Fitting an antibody to a bacterial DUF218 domain-containing protein

The site on this bacterial DUF218 domain-containing protein poses a problem of mixed chemistry. Its largely helical surface places proline, methionine and other nonpolar side chains close to lysines and glutamates. An antibody Fv has to cover the nonpolar groups while leaving the charges either in water or beside a suitable partner. All structures and binding outcomes here are computed rather than measured.

Target sequence: MVVAVILGKRLNDDGSFSEILQRRMSLALQLYKQEKPDYIIVSGGIANPKAGVAEGQKMYDFLVENGVPEKKLIKETESMTTKENAKYTIPMAISLQTNRLILCTSKEHMNRFYLNPYKLFLKAKKKFGGNFELVKYSD

Starting Fv: VH: QVQLVQSGAEVKKPGASVKVSCKASGYNFLFNRIHWVRQAPGQGLEWMGYILPILDEAKYNEKFKGKATMTSDTSASTAYMELSSLRSDDTAVYYCARTSIVDPSMAYWGQGTTVTVSS VL: DIVMTQSPSTLSASVGDRVTITCKASQSVYKDLAWYQQKPGKAPKLLISDAKYLQSGVPSRFSGSGSGTEFTLTISSLQPDDFATYFCQQYSGPRLTFGQGTKLEIK

Computed backbone of the complex, before any changes:
Amino acid sequence: MVVAVILGKRLNDDGSFSEILQRRMSLALQLYKQEKPDYIIVSGGIANPKAGVAEGQKMYDFLVENGVPEKKLIKETESMTTKENAKYTIPMAISLQTNRLILCTSKEHMNRFYLNPYKLFLKAKKKFGGNFELVKYSD
Amino acid sequence: QVQLVQSGAEVKKPGASVKVSCKASGYNFLFNRIHWVRQAPGQGLEWMGYILPILDEAKYNEKFKGKATMTSDTSASTAYMELSSLRSDDTAVYYCARTSIVDPSMAYWGQGTTVTVSS
Amino acid sequence: DIVMTQSPSTLSASVGDRVTITCKASQSVYKDLAWYQQKPGKAPKLLISDAKYLQSGVPSRFSGSGSGTEFTLTISSLQPDDFATYFCQQYSGPRLTFGQGTKLEIK
């Protein structure tokens, strides 16, 4: 079982993707074609109240519009932070009996010194008893 | 086979409390949400909240905050819902139901627990 | 809270009739809509998830359609086993809500 997690980014006030989130969504389409995951989890809540929609919902819609089958997509829409992305999606990955979890985000986010997404996901993996391989995927 | 088996009917006086159990089998209890839904006599279905056992974290419908307490016992694969300060309008059937990661609809339901509150 | 409004509240029909039940959401729930059947004294039974996906073991005479704010459940040829109460339910937001129900009765 190969599962990818695509990390969201705060939406523009009109609900459109920021430049960074647009890059992450292009990366997600590339991942879908190259890695052929069994499931893709799109992770992000309503961080921008003016947008009024969860990042995960907009990411889901984008991937469906670009040919990803709905049955391969899972929405996680409670997360407001990278720490919460890990908290809520790692249990999902374990429940799916994941062998390889592909963490997908933009290079600046992947390489951040503070609140590093890979380190947070690794910490959550250890906390919840995950035994899958955690793999970075960035531009 | 996924099964949810609830505790038996309860008759309580106003002011008492009740704790309904929902014993799960046939799936990984830790990683799937258990929802609680109530149905007053002759009425529709009302979502009360859920618990996710691995996080030991409950989310409540605002209407039931302070009234309902949702917990779980992972060693027994059992979810609990406790109602405090019972009133006659708490008389209802209480269901537990499970959702999954890939299907957030409620495909599996307990048989229901009737709670009757009478003076 | 997202309010789910079903119509009609009660529907009288005969075996063999085509029946349509409507569910309207107060805001978009996208495709995050389920339909349940409930018979007296029984737990609800899931019929349809994600607006249109028929559950295993549910007869093909049941179908669902819609997205956004308006959804329909259709029974193409009503059978005696289909007399029950039907509920729609959204799971788009963190707070789940059900429609008030539609009681389907024998005419």

Antibody residues are marked HC for the heavy chain or LC for the light chain, and unmarked residues belong to the target. Numbering is sequential along each chain. Each variant is built on and compared with the baseline, the best design up to that point.

In the starting model, HC F31, HC I54 and HC L55 lie across a helical patch comprising K87, Y88, P91, I94, S95 and F128, while HC E57 pairs with K87. From CDR-H3, HC I101 meets I74, M92 and L96, and HC V102 meets Y39. LC Y30 rests against Q57, LC D32 pairs with K75, and both LC K31 and LC Y53 engage E70.

The substitution HC E57Y, in CDR-H2, is predicted to bind much more weakly. The glutamate forms a salt bridge with K87, whereas the tyrosine variant cannot be placed reliably on the target. A bulky, neutral ring probably serves this lysine less well than a carboxylate, although there is no dependable structure to confirm it.

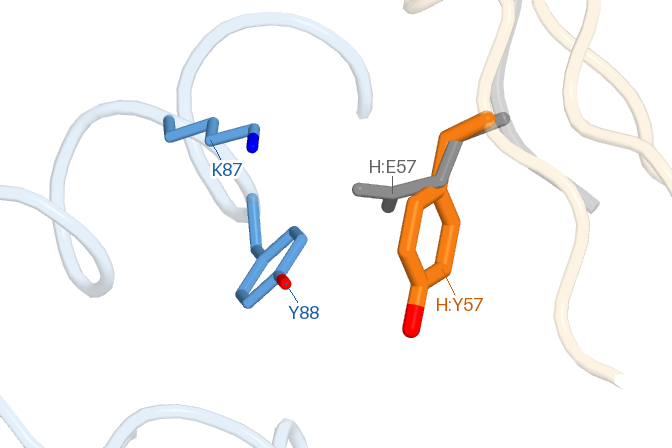
HC E57Y beside target K87 and Y88, with the old side chain in gray, the new one in orange and target residues in blue. In every panel, a dashed line is a polar contact in that particular model; the discussion ignores those that don't recur across predictions.

LC Y53L, in CDR-L2, leaves predicted binding about the same. The tyrosine makes a hydrogen bond to E70, and the leucine, which has no hydroxyl, finds no lasting contact. That bond seems to contribute little, perhaps because water can satisfy the glutamate equally well. The baseline keeps its tyrosine.

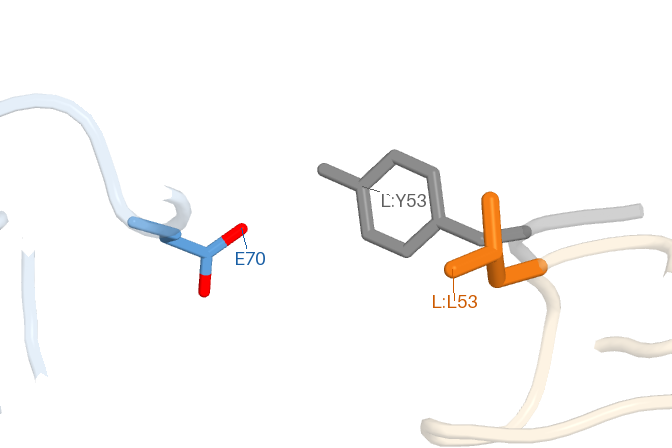
LC Y53L shown with target E70.

HC L55A + HC I101Y gives a poorer predicted binder. In CDR-H2, alanine gives up the leucine's packing against K87, Y88 and F128. In CDR-H3, tyrosine keeps M92 but exchanges I74 and L96 for S95. Elsewhere, HC F31 loses S95 and HC K59 gains a salt bridge to E78. One new side chain may be too small and the other too large, but their effects cannot be separated.

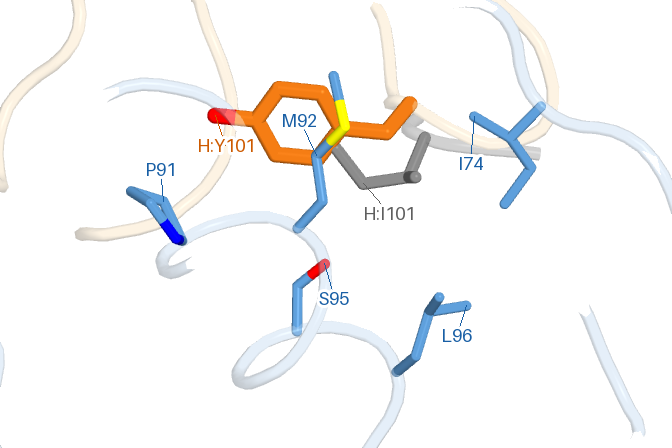
HC I101Y among target I74, P91, M92, S95 and L96.

With HC F31Y, in CDR-H1, predicted binding is essentially unchanged. Either ring lies against P91, I94 and S95, which suggests that the shared aromatic surface does the work and the added hydroxyl is merely tolerated. Phenylalanine stays in the baseline.

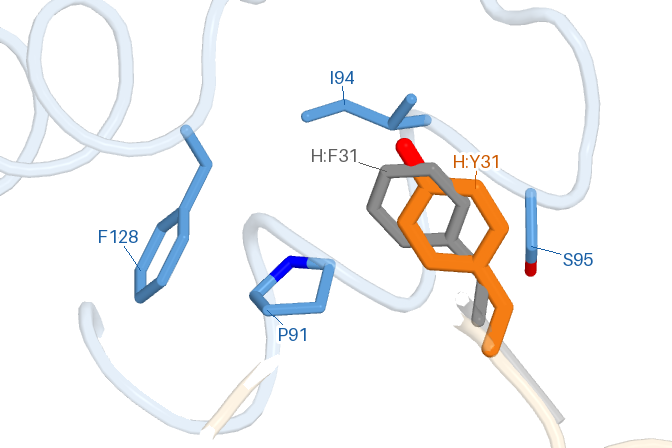
HC F31Y with target P91, I94, S95 and F128.

HC L55M brings a predicted loss. Methionine retains the leucine's contacts with K87, Y88 and F128 and also reaches P91, but HC F31 and HC I54 both lose that proline. LC K31, meanwhile, trades its salt bridge to E70 for packing against Y60. The longer, more flexible side chain appears to gain its contact at the expense of its neighbours.

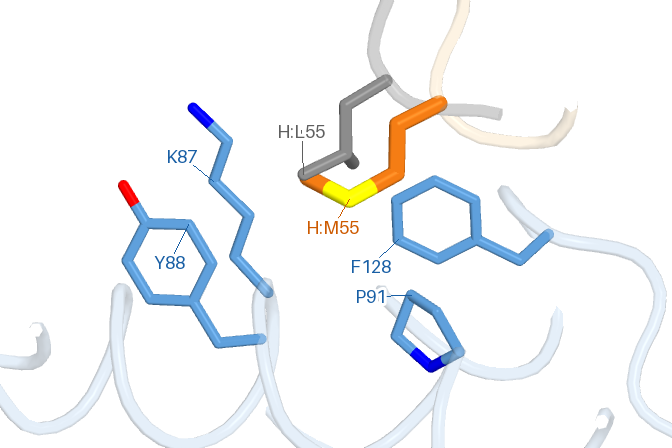
HC L55M with target K87, Y88, P91 and F128.

LC D32N + LC R95V is predicted to bind more tightly. In CDR-L1, the aspartate's salt bridge with K75 gives way to hydrogen bonds from asparagine to Q57 and K75, consistent with an amide's ability to both donate and accept. Neither arginine nor valine at LC 95, in CDR-L3, holds a steady target contact. HC V102 moves from Y39 to I74, and LC Y30 adds V53. The amide offers a plausible explanation, but either substitution could be responsible. Both enter the baseline.

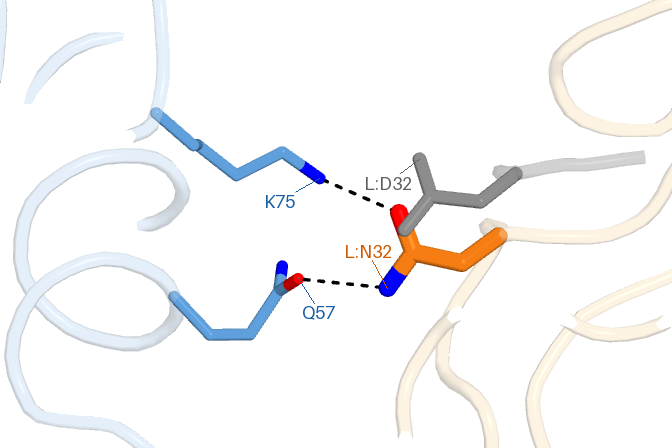
LC D32N beside target Q57 and K75.

HC I101V + LC Y30V is a poorer predicted binder than this new baseline. HC I101 now touches M92 and L96, and valine keeps both while adding I74. In CDR-L1, the tyrosine's packing against V53 and Q57 is replaced by a glancing approach of valine to D61. HC V102 returns from I74 to Y39, and E78 loses the salt bridge from HC R33 and the hydrogen bond from HC Y50 that it has in this baseline. Removing the broad ring may be costly, though the pair does not isolate that effect.

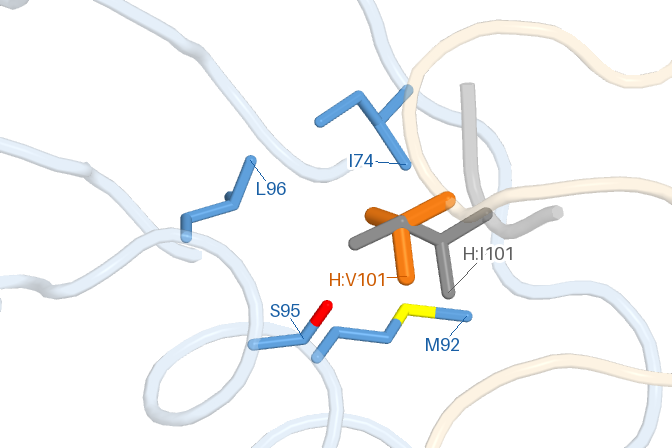
HC I101V among target I74, M92, S95 and L96.

HC I54Q, in CDR-H2, produces a large predicted loss. Isoleucine sits against P91 and F128, whereas glutamine keeps only P91. These nonpolar rings offer an amide little in return for the water it sheds, so the position probably needs a hydrocarbon that fits them closely.

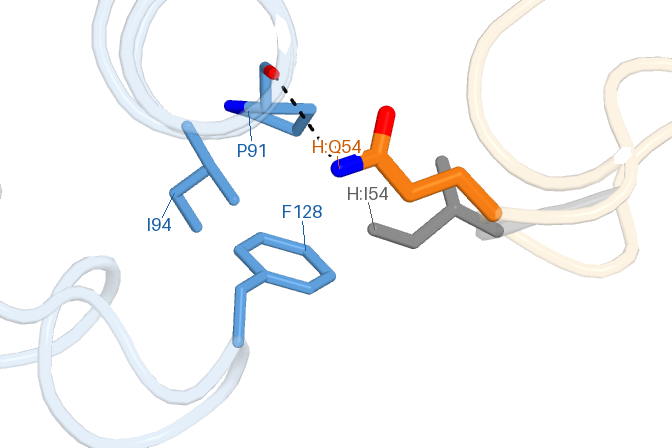
HC I54Q with target P91, I94 and F128.

The CDR-H1 variant HC R33L is predicted to bind far more weakly. Arginine forms a salt bridge with E78 in the baseline, and with leucine the model settles on no trustworthy arrangement of the complex. Leucine removes charge, reach and hydrogen bonding at once, and any of these could matter.

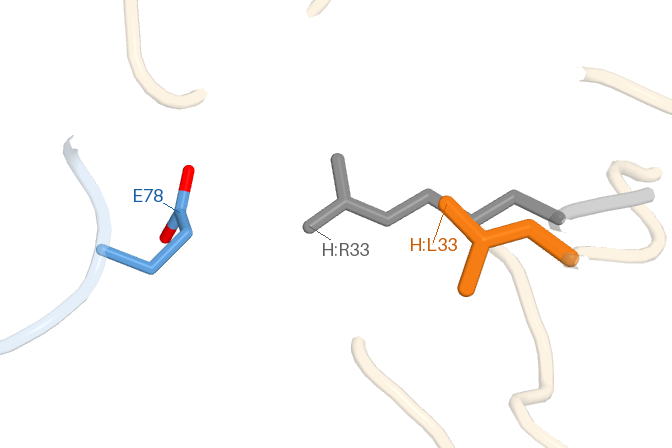
HC R33L shown with target E78.

HC R33E + HC V102I makes a much poorer predicted binder. The new glutamate loses the bridge to E78 and finds no stable partner, as might be expected near a like charge. Isoleucine at HC 102 lies against Y39 instead of I74, and HC I101 shifts from L96 to S95. Given the leucine variant, removal of the arginine is a likely contributor, but the larger CDR-H3 side chain may share the cost.

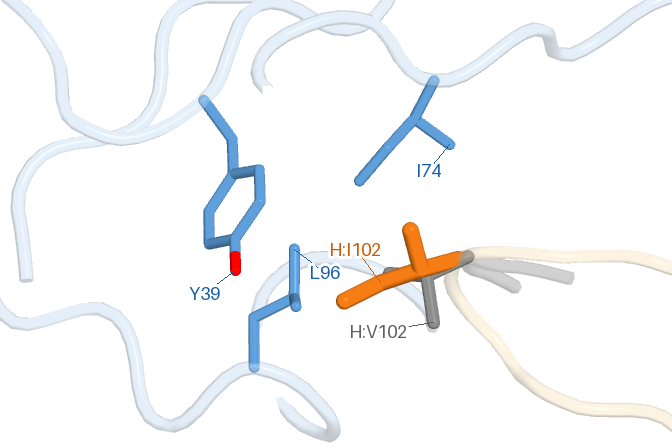
HC V102I with target Y39, I74 and L96.

For HC I54M + LC Y53T, the result is a large predicted loss. The original residues supply packing against P91 and F128 and a hydrogen bond to E70, respectively, but the variant's placement is too uncertain to assign new contacts. Since LC 53 accepts leucine in the starting design, suspicion falls on the methionine, although neither substitution is tested alone.

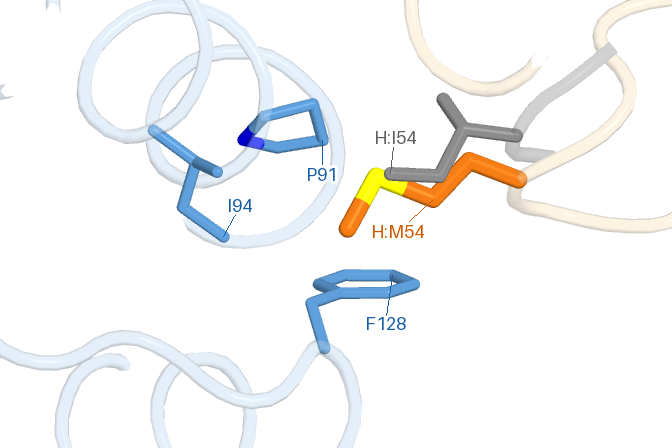
HC I54M with target P91, I94 and F128.

HC S105N, in CDR-H3, yields a predicted gain. Neither serine nor asparagine contacts the target steadily, yet nearby residues rearrange. HC V102 adds M92 and L96, while HC I101 releases L96 and picks up P91. Asparagine may favor a loop shape that fits this nonpolar surface better. The salt bridge from HC R33 to E78 disappears despite the gain, so that bridge alone may not explain the arginine's value. HC S105N is carried forward.

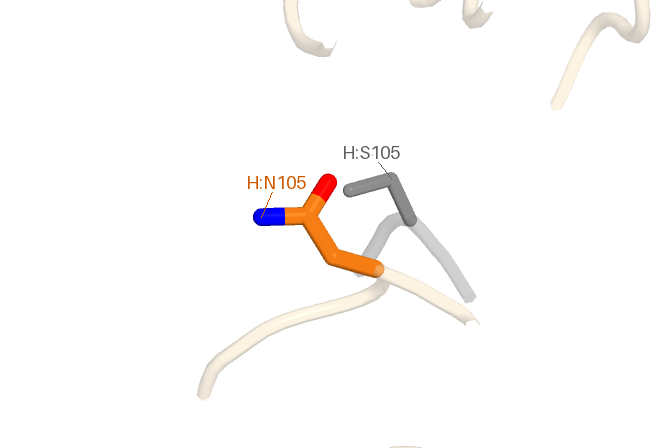
HC S105N, with no target residue near enough to be drawn.

HC I101H is predicted to bind much more weakly. Isoleucine packs against P91 and M92 in the current baseline. Histidine keeps M92 and hydrogen bonds to S95, but it leaves P91, and HC V102 loses M92. The bridge from HC R33 to E78 returns. These polar contacts apparently fail to compensate for disturbed nonpolar packing.

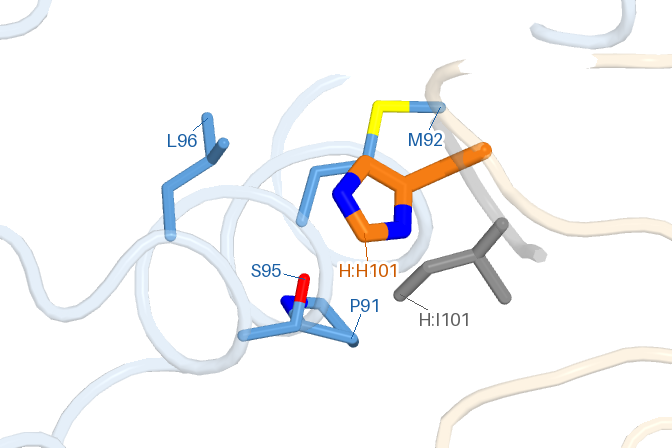
HC I101H among target P91, M92, S95 and L96.

HC A107D, also in CDR-H3, gives a better predicted binder. Neither alanine nor aspartate has a persistent contact with the target, and the rest of the interface keeps its partners, so the contacts do not explain the gain. An effect on loop conformation or overall charge is possible. The aspartate joins the baseline.

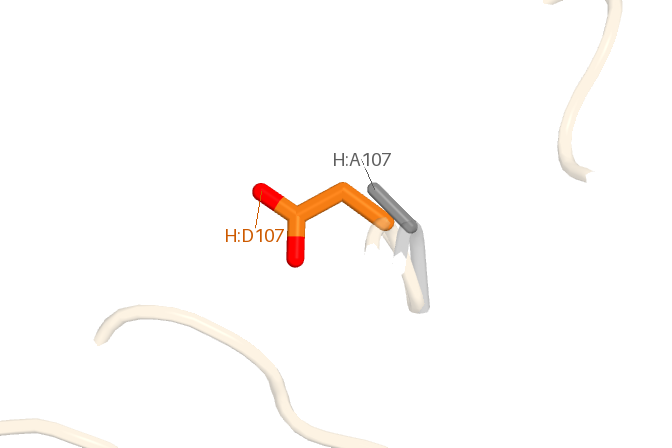
HC A107D, with no target residue close enough to appear.

HC I54L + LC V95P leads to a large predicted loss. Leucine meets P91 and F128 as isoleucine does, and proline, like valine, has no steady hold on the target. The loss comes despite a new hydrogen bond from HC Y50 to E78 and salt bridges from LC K31 and LC K52 to E70. The contacts leave the cause open: leucine's different branching may fit less well, or proline may distort CDR-L3.

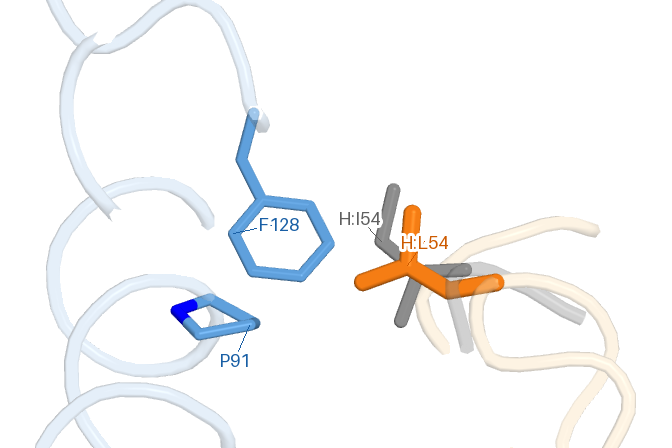
HC I54L beside target P91 and F128.

HC I54T is a far poorer predicted binder. Threonine still touches P91 and F128, and LC K31 gains a salt bridge to E70. Threonine shares isoleucine's branching at the beta carbon but is smaller and more polar, so it probably covers the same rings less effectively. Together, the variants at HC 54 suggest that size, shape and nonpolar character all matter.

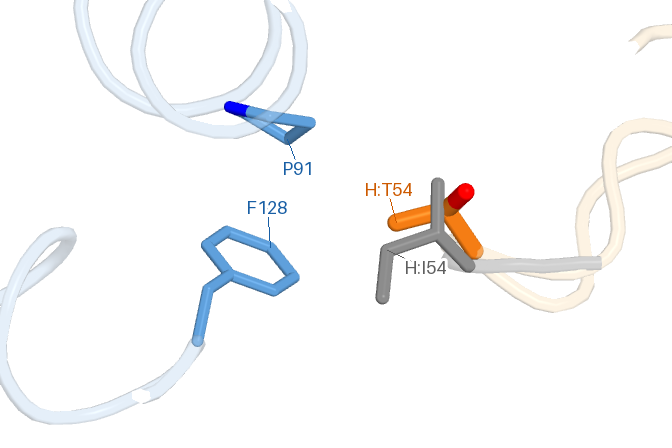
HC I54T beside target P91 and F128.

The best design of the series is HC S105N + HC A107D + LC D32N + LC R95V. It is predicted to bind much more tightly than the starting Fv, and its interface is modelled with confidence.

Final Fv: VH: QVQLVQSGAEVKKPGASVKVSCKASGYNFLFNRIHWVRQAPGQGLEWMGYILPILDEAKYNEKFKGKATMTSDTSASTAYMELSSLRSDDTAVYYCARTSIVDPNMDYWGQGTTVTVSS VL: DIVMTQSPSTLSASVGDRVTITCKASQSVYKNLAWYQQKPGKAPKLLISDAKYLQSGVPSRFSGSGSGTEFTLTISSLQPDDFATYFCQQYSGPVLTFGQGTKLEIK

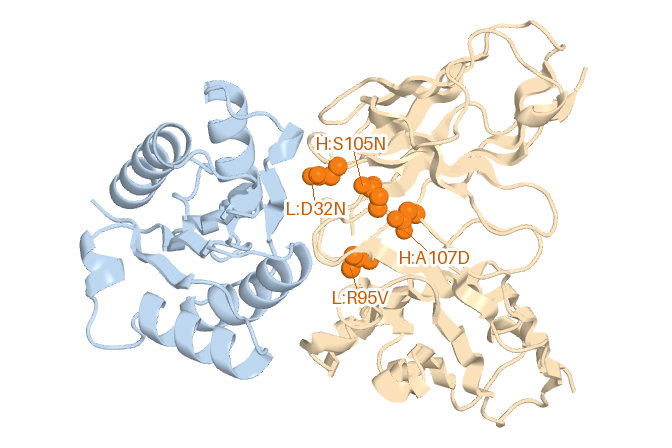
The whole final complex, with the target in pale blue, the binder in pale orange and side chains that differ from the start as orange spheres.

The predictions favor a binder that covers the target's nonpolar helical surface with closely fitted heavy chain side chains. They prefer isoleucine at HC 54 against P91 and F128, and leucine at HC 55 against K87, Y88 and F128. Either phenylalanine or tyrosine serves at HC 31 over P91, I94 and S95. In CDR-H3, the aliphatic pair HC I101 and HC V102 covers I74, P91, M92 and L96, with apparently indirect help from HC N105 and HC D107.

Around this core, the favored design places HC E57 opposite K87 and HC K59 opposite E78, and retains arginine at HC 33. Its light chain offers the ring of LC Y30 to V53 and Q57, and the amide of LC N32, tested only together with LC V95, to Q57 and K75. The hydrogen bond from LC Y53 appears dispensable.

The predictions argue against polar or differently shaped residues at HC 54, methionine at HC 55, histidine at HC 101, and removal of the charges at HC 33 and HC 57. Paired substitutions also cast doubt on shrinking HC 55 or LC 30 and on enlarging HC 101 or HC 102. Added salt bridges at the edge of this site are not predicted to make up for a poorer fit at its nonpolar centre.